# Mutations in a minibinder against a Stramenopiles Rab-GAP TBC domain-containing protein

Target sequence: MQDIEADSYWCLTKLLDDIQVGVHPGLQRMVQRMEDLVRRCDGDLHGHIVETEQVQFVQFAFRWMNCLLMRECPLGAIVRLWDTYLCEESGFESFHVYVCAAILMTFGDQLKEMQFQDLVLFLQKLPTNEWAEDDIEPLLSRAYILQTYFADAPNHIPHK

Starting binder sequence: SKEEKKEEIKYLARLLKKIFEKSGKKISDSKFDELEREAKKELENDEGDIKEVFEVLVQKFFKIIFN

Predicted complex (target, then binder):
Amino acid sequence: MQDIEADSYWCLTKLLDDIQVGVHPGLQRMVQRMEDLVRRCDGDLHGHIVETEQVQFVQFAFRWMNCLLMRECPLGAIVRLWDTYLCEESGFESFHVYVCAAILMTFGDQLKEMQFQDLVLFLQKLPTNEWAEDDIEPLLSRAYILQTYFADAPNHIPHK
Amino acid sequence: SKEEKKEEIKYLARLLKKIFEKSGKKISDSKFDELEREAKKELENDEGDIKEVFEVLVQKFFKIIFN
Repeated sequence: MQDIEADSYWCLTKLLDDIQVGVHPGLQRMVQRMEDLVRRCDGDLHGHIVETEQVQFVQFAFRWMNCLLMRECPLGAIVRLWDTYLCEESGFESFHVYVCAAILMTFGDQLKEMQFQDLVLFLQKLPTNEWAEDDIEPLLSRAYILQTYFADAPNHIPHK
Repeated sequence: SKEEKKEEIKYLARLLKKIFEKSGKKISDSKFDELEREAKKELENDEGDIKEVFEVLVQKFFKIIFN
């Protein structure tokens, strides 16, 4: 039986290696946009993660971006998610950021009760390996609401 | 079945390619065929983690799209 502490160390070391080997700035910007969304949508959650428990978003969210959630969801859920990405006219990158924010906020109440070690372990191994299409549909709906509410596109309509 | 799994993997790989191409980045057919062959090889080992193959595919596509 593997030591949970050894697995967490391996995950952290792997993340740091990816950062040092030249993680593309585009992926870093995607993580930053996700953090900005969470800060604006749920300041208490953001404050708990970043200020209280001193966890940086890059420690967990980089993998969510870099692997398009392949490590977090079963294949059936991934197919449903990626089919939606194909329909995005301005590309999947912006919508994926909203999806990741929606995932984090789905667990927001639980995360606010966790301290550093449990928080990092939870974020690096989300309890989503049993998710099916029925779990993905509400996630997509929330991501769409966030996207509509924040209207970050360059073509923002300034006055109705 | 193993044959149904291989078809699902092939579908997922084509879906990934289309998603990245719609973002305006081209991925050569020979490069894609190479990566798809690697994914099928991992499936035939059965103990391999299919997701790990797609993680590598996604990472490679991101390097293409951001370069």

The target is a Rab-GAP TBC domain-containing protein from Stramenopiles, possibly a single domain of it, and the site is largely helical. Helix 1 of the 67-residue binder lies against target Leu75, Trp82, Tyr85, Leu86 and Phe92. Helix 3 runs along target Asn66, Cys67, Leu68, Met70 and Arg71 and extends to target His24 and Leu27.

All structures and binding changes described here are computed predictions rather than experimental observations. Each trial is compared with the parent sequence, meaning the best design up to that point.

## Trial 1: Leu15Asn/Ile19Val

Binder Leu15 and Ile19, in helix 1, both rest on target Trp82 and Leu86, and Ile19 also reaches target Tyr85 and Phe92. Leu15Asn/Ile19Val is predicted to impair binding. No reliable bound arrangement emerges. A polar amide and a shorter side chain probably cover this hydrophobic patch less well, though their effects cannot be separated.

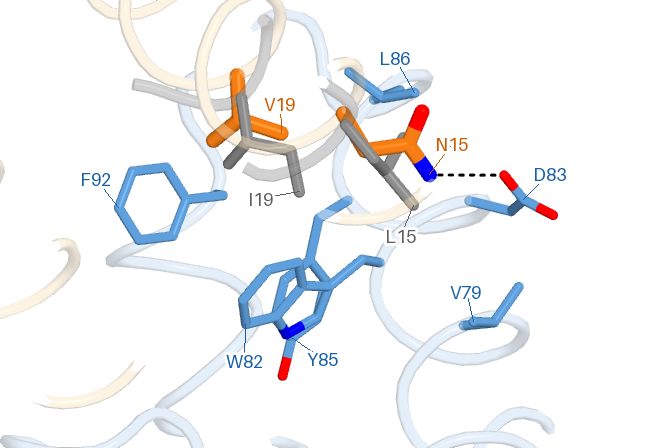
Leu15Asn/Ile19Val, with old side chains in gray, new ones in orange, and target residues including Trp82, Leu86 and Phe92 in blue. These views use one predicted model apiece and draw its polar contacts as dashes; only those that persist from model to model count as bonds in the text.

## Trial 2: Phe20Ile/Gln59Lys

Phe20Ile/Gln59Lys replaces a helix 1 ring that contacts target Phe92 and a helix 3 amide that grazes target Asn66 and Cys67. Computed binding goes down. The binder cannot be placed with confidence, and either the branched isoleucine or the added charge could be responsible.

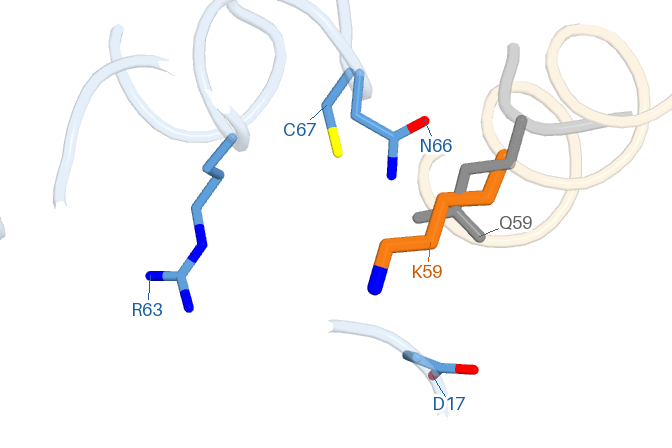
Gln59Lys beside target Asp17, Arg63, Asn66 and Cys67.

## Trial 3: Ser23Ala

Binder Ser23 sits in helix 1 against target Phe92, and Ser23Ala removes its hydroxyl. The mutation is expected to help and enters the parent sequence. Alanine keeps the same contact. Its methyl group plausibly suits the aromatic neighbor better, and alanine also tends to stabilize helices.

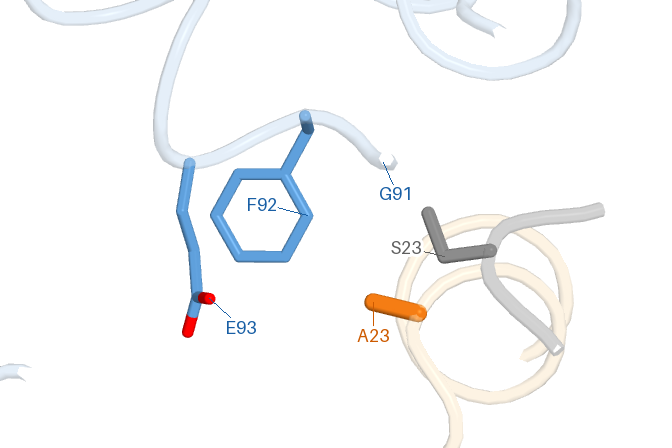
Ser23Ala with target Gly91, Phe92 and Glu93.

## Trial 4: Lys18Leu/Phe20Leu

In helix 1, binder Lys18 only brushes target Leu86, while binder Phe20 now meets target Leu68 and Phe92. Lys18Leu/Phe20Leu is disfavored by the calculation. The modelled complex is too uncertain to show why, although exchanging a peripheral charge for leucine may leave hydrophobic surface exposed.

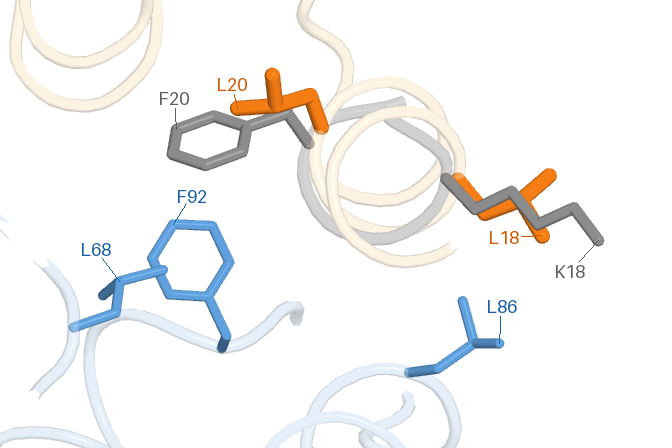
Lys18Leu/Phe20Leu near target Leu68, Leu86 and Phe92.

## Trial 5: Lys51Asn

Binder Lys51, in helix 3, hydrogen-bonds to the backbone of target Met70 and Cys73 and lies against target Met70 and Leu75. With Lys51Asn, computed binding goes down sharply, and no dependable pose remains. Asparagine is probably too short to reach those backbone oxygens, and it lacks the positive charge that complements them.

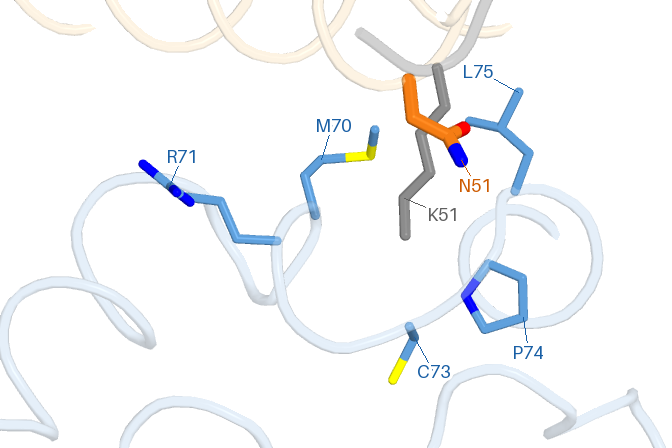
Lys51Asn with target Met70, Cys73 and Leu75.

## Trial 6: Leu15Met/Phe62Trp

Binder Leu15 touches target Trp82, and binder Phe62, in helix 3, sits against target Asn66, Cys67 and Leu68. Leu15Met/Phe62Trp is expected to hurt. Yet methionine adds target Val79, Asp83 and Leu86, while tryptophan reaches target Leu27, Met30 and Phe92 and hydrogen-bonds to the backbone of target Met65 and Asn66. These broader contacts do not explain the loss.

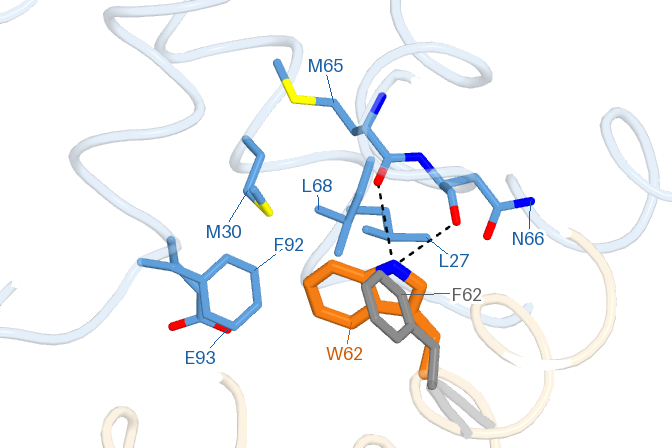
Phe62Trp among target Leu27, Met30, Met65 and Asn66, with the old binder overlaid on the new pose.

## Trial 7: Tyr11Ile/Phe54Val

Binder Tyr11, in helix 1, skims target Val79 and Asp83, and binder Phe54, in helix 3, contacts target Met70 and Trp82. Tyr11Ile/Phe54Val leaves computed binding essentially unchanged, so the parent sequence stays. The binder shifts, isoleucine finds no steady partner, and valine keeps only target Met70. Gains elsewhere, including a salt bridge from binder Glu55 to target Arg71, may compensate.

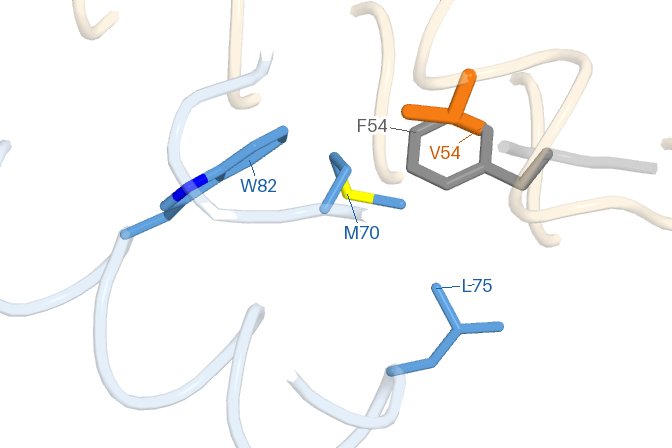
Phe54Val beside target Met70, Leu75 and Trp82.

## Trial 8: Leu12Ile

Leu12Ile moves the branch point of a helix 1 side chain that rests on target Leu75. The calculation disfavors it. Isoleucine meets target Val79 and Trp82 instead, the pose shifts, and binder Phe54 loses target Trp82. Since the two side chains are isomers, shape probably matters here beyond hydrophobicity.

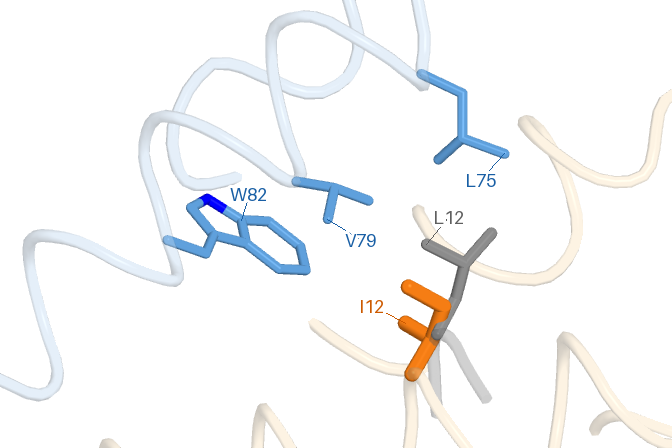
Leu12Ile with target Leu75, Val79 and Trp82.

## Trial 9: Lys51Met/Phe66His

Lys51Met/Phe66His alters two helix 3 residues: the lysine bonded to the backbone of target Met70 and Cys73, and a ring in marginal contact with target Glu93. The pair is predicted to impair binding severely, and the binder has no reliable placement. Methionine is long but cannot donate hydrogen bonds. Together with Lys51Asn, this suggests that the charged tip matters, although histidine may contribute to the loss.

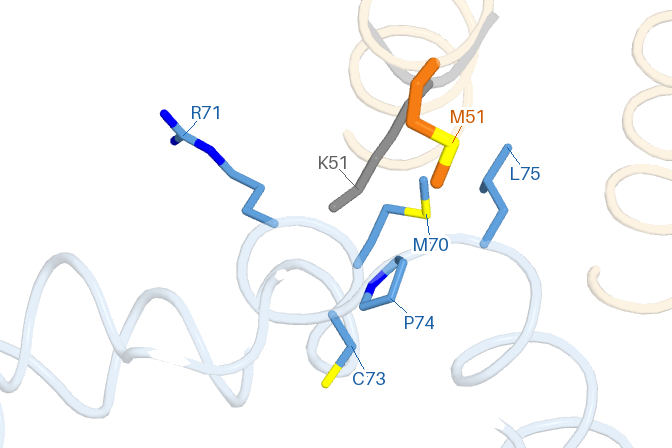
Lys51Met overlaid on the earlier design's pose, near target Met70, Cys73 and Leu75.

## Trial 10: Val58Leu/Phe66Ile

In helix 3, binder Val58 lies against target Cys67, and binder Phe66 just reaches target Glu93. Computed binding goes down with Val58Leu/Phe66Ile. No trustworthy pose is available, so crowding by the larger leucine and loss of the aromatic ring both remain possible causes.

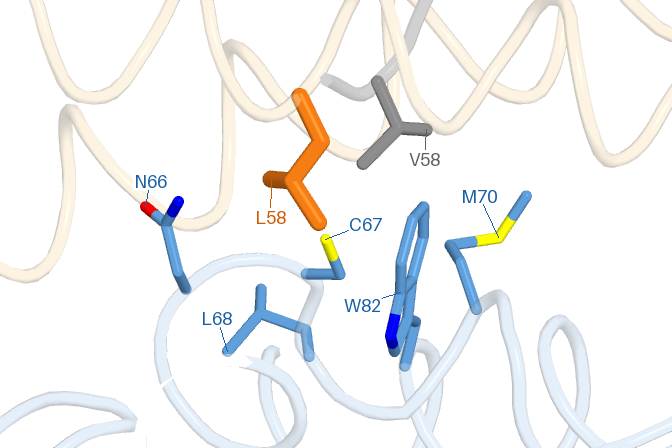
Val58Leu near target Cys67, Met70 and Trp82.

## Trial 11: Phe20Tyr/Phe66Tyr

Phe20Tyr/Phe66Tyr adds a hydroxyl to each of two binder rings, the first on target Leu68 and Phe92 and the second at the edge of target Glu93. The pair is predicted to improve binding greatly, and both mutations are carried forward. Binder Tyr20 keeps the same partners, whereas binder Tyr66 hydrogen-bonds to target Glu93. Binder Glu55 also gains a salt bridge with target Arg71. Pairing a hydroxyl with the carboxylate is a likely source of the gain, but neither mutation is tested alone.

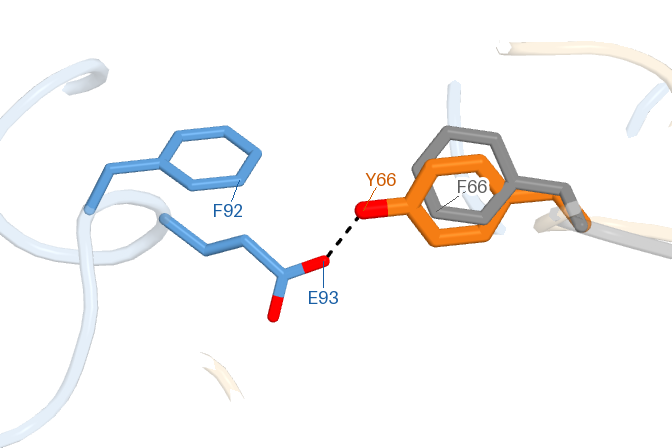
Phe66Tyr beside target Phe92 and Glu93, with the old binder overlaid on the new pose.

## Trial 12: Gln59Pro/Phe62Trp

Binder Gln59 now hydrogen-bonds to target Asp18 and touches target Cys67, while binder Phe62 contacts target Val21, Leu27 and Asn66. Gln59Pro/Phe62Trp is expected to hurt. Tryptophan again bonds to the backbone of target Met65 and Asn66. Proline rests on target Asn66 and Cys67, but it gives up the hydrogen bond and may strain helix 3.

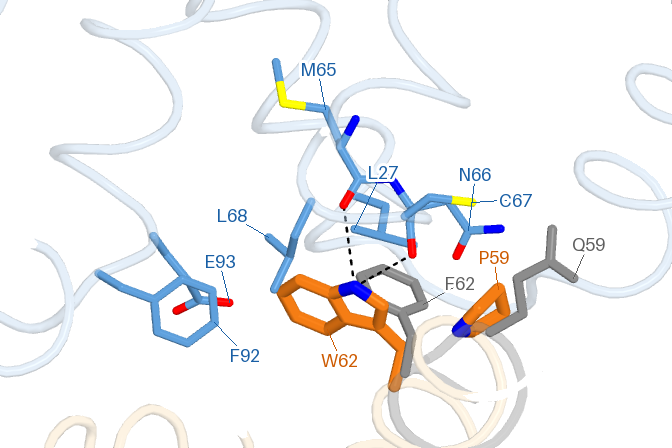
Gln59Pro/Phe62Trp with target Leu27, Met65, Asn66 and Cys67.

## Trial 13: Val58Thr/Gln59Pro

Val58Thr/Gln59Pro changes adjacent binder residues, the valine on target Cys67 and Met70 and the glutamine bonded to target Asp18. The calculation disfavors the combination. Threonine contacts target Cys67, Leu68 and Trp82, and proline keeps only target Cys67. A hydroxyl in nonpolar surroundings and a proline within a helix could each carry a cost.

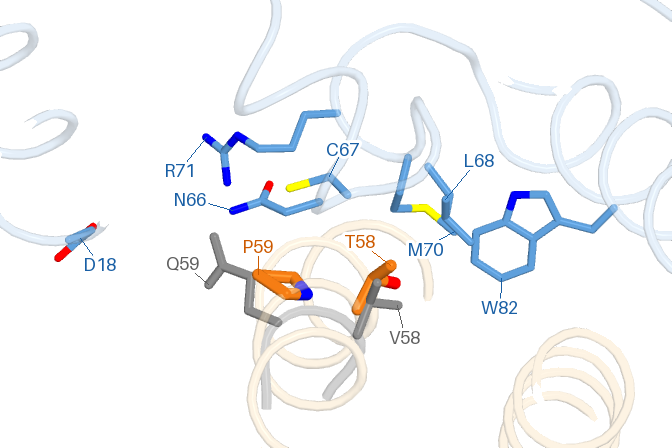
Val58Thr/Gln59Pro near target Asp18, Cys67, Met70 and Trp82.

## Trial 14: Leu15Met/Gln59Pro

Binder Leu15 rests on target Trp82, and binder Gln59 engages target Asp18 and Cys67. Leu15Met/Gln59Pro lowers computed binding. Methionine extends to target Asp83 and Leu86, while the bond to target Asp18 disappears. Every variant with Gln59Pro fares worse, which casts suspicion on proline, but the same holds for Leu15Met.

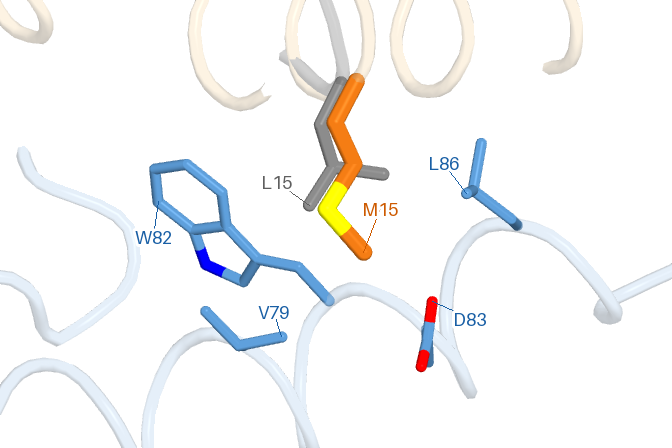
Leu15Met with target Val79, Trp82, Asp83 and Leu86.

## Trial 15: Val58Thr/Phe62Trp

Val58Thr/Phe62Trp replaces the valine on target Cys67 and Met70 and the ring on target Val21, Leu27 and Asn66. It is expected to hurt substantially. Threonine hydrogen-bonds to the backbone of target Asn66, and tryptophan touches target Leu27 and Asn66 without its earlier hydrogen bonds. Binder Glu55 comes close to target Asp18, so charge repulsion may compound the lost nonpolar packing.

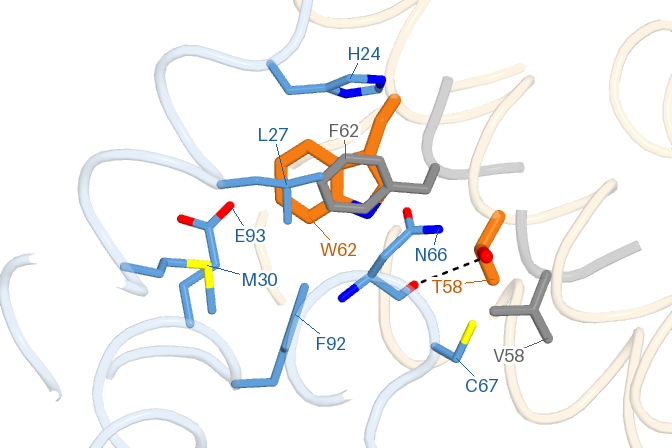
Val58Thr/Phe62Trp among target Leu27, Asn66, Cys67 and Phe92.

## Trial 16: Val58Thr

Val58Thr alone exchanges a methyl for a hydroxyl on the side chain facing target Cys67 and Met70. It is predicted to impair binding. Threonine retains the cysteine contact but loses the methionine. Because size hardly changes, the result suggests that this position prefers a nonpolar group.

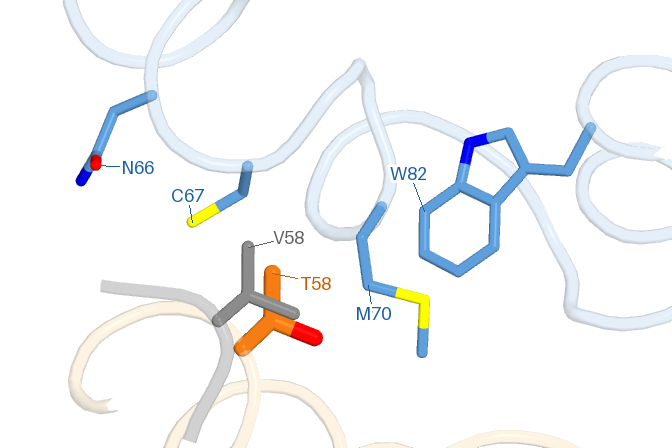
Val58Thr beside target Asn66, Cys67, Met70 and Trp82.

## Trial 17: Ile50Leu/Phe54Leu

In helix 3, binder Ile50 touches target Leu75, and binder Phe54 spans target Met70 and Trp82. Ile50Leu/Phe54Leu is favored by the calculation and joins the parent sequence. Both leucines contact target Leu75, and binder Leu54 keeps target Met70. Binder Leu12 and Val58 now meet target Trp82, although the salt bridge to target Arg71 is lost. The pair may let this hydrophobic cluster fit together better, but the share of each mutation is unknown.

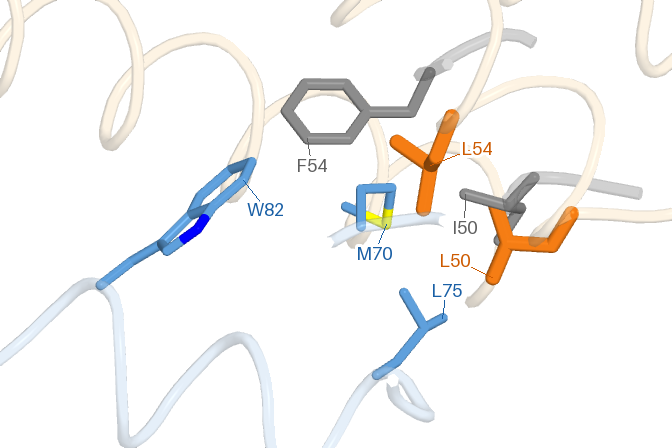
Ile50Leu/Phe54Leu with target Met70, Leu75 and Trp82.

## Trial 18: Tyr20Met

Tyr20Met puts a flexible side chain in place of the helix 1 ring on target Phe92. Computed binding stays about level, and the parent sequence keeps tyrosine. Methionine preserves the contact, suggesting that neither the ring nor its hydroxyl is essential in this background.

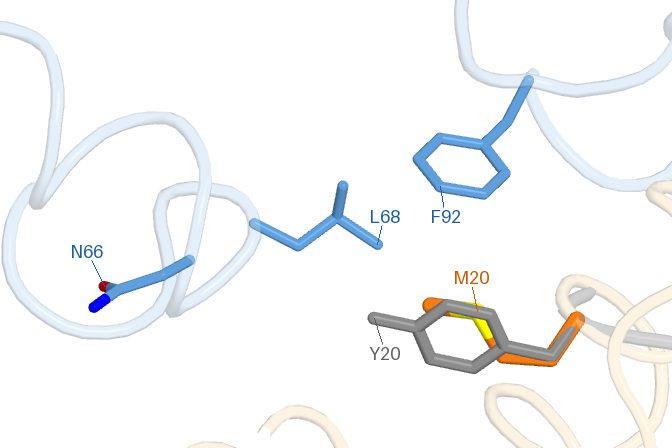
Tyr20Met near target Asn66, Leu68 and Phe92.

## Final design: Phe20Tyr/Ser23Ala/Ile50Leu/Phe54Leu/Phe66Tyr

The best design combines the mutations of trials 3, 11 and 17. It has a confidently modelled interface and is predicted to bind far better than the starting binder.

Final binder sequence: SKEEKKEEIKYLARLLKKIYEKAGKKISDSKFDELEREAKKELENDEGDLKEVLEVLVQKFFKIIYN

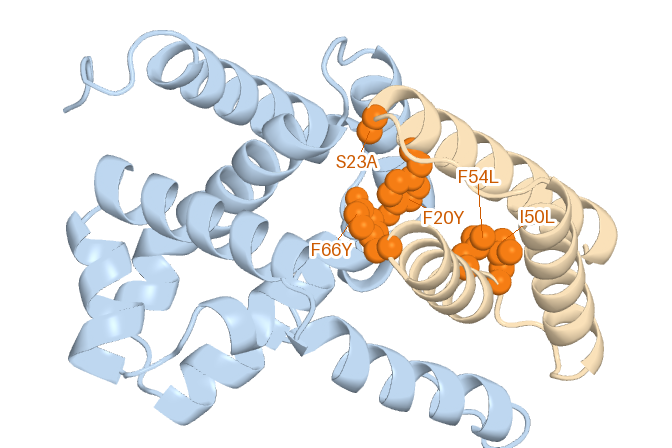
The final complex, with the target in pale blue, the binder in pale orange, and side chains that differ from the start as orange spheres.

## What the target wants from a binder

The predictions favor nonpolar coverage of target Trp82, Leu86 and Phe92 by binder Leu12, Leu15, Leu16, Ile19 and Ala23, with tyrosine or methionine at position 20. On helix 3, they favor binder Leu50 and Leu54 together against target Leu75, valine at position 58 against target Cys67 and Met70, and phenylalanine at 62 near target Leu27.

Around this core, the favored polar contacts join binder Lys51 to the backbone of target Met70 and Cys73, binder Tyr66 to target Glu93, and binder Gln59 to target Asp18. Of these, the lysine has the most direct support.

Single mutations argue against asparagine at binder position 51, isoleucine at 12 and threonine at 58. Paired mutations argue, less directly, against methionine at 51, proline at 59, tryptophan at 62, and asparagine or methionine at 15. Overall, the calculation favors well-fitted hydrophobic side chains and well-placed hydrogen-bond donors over extra bulk.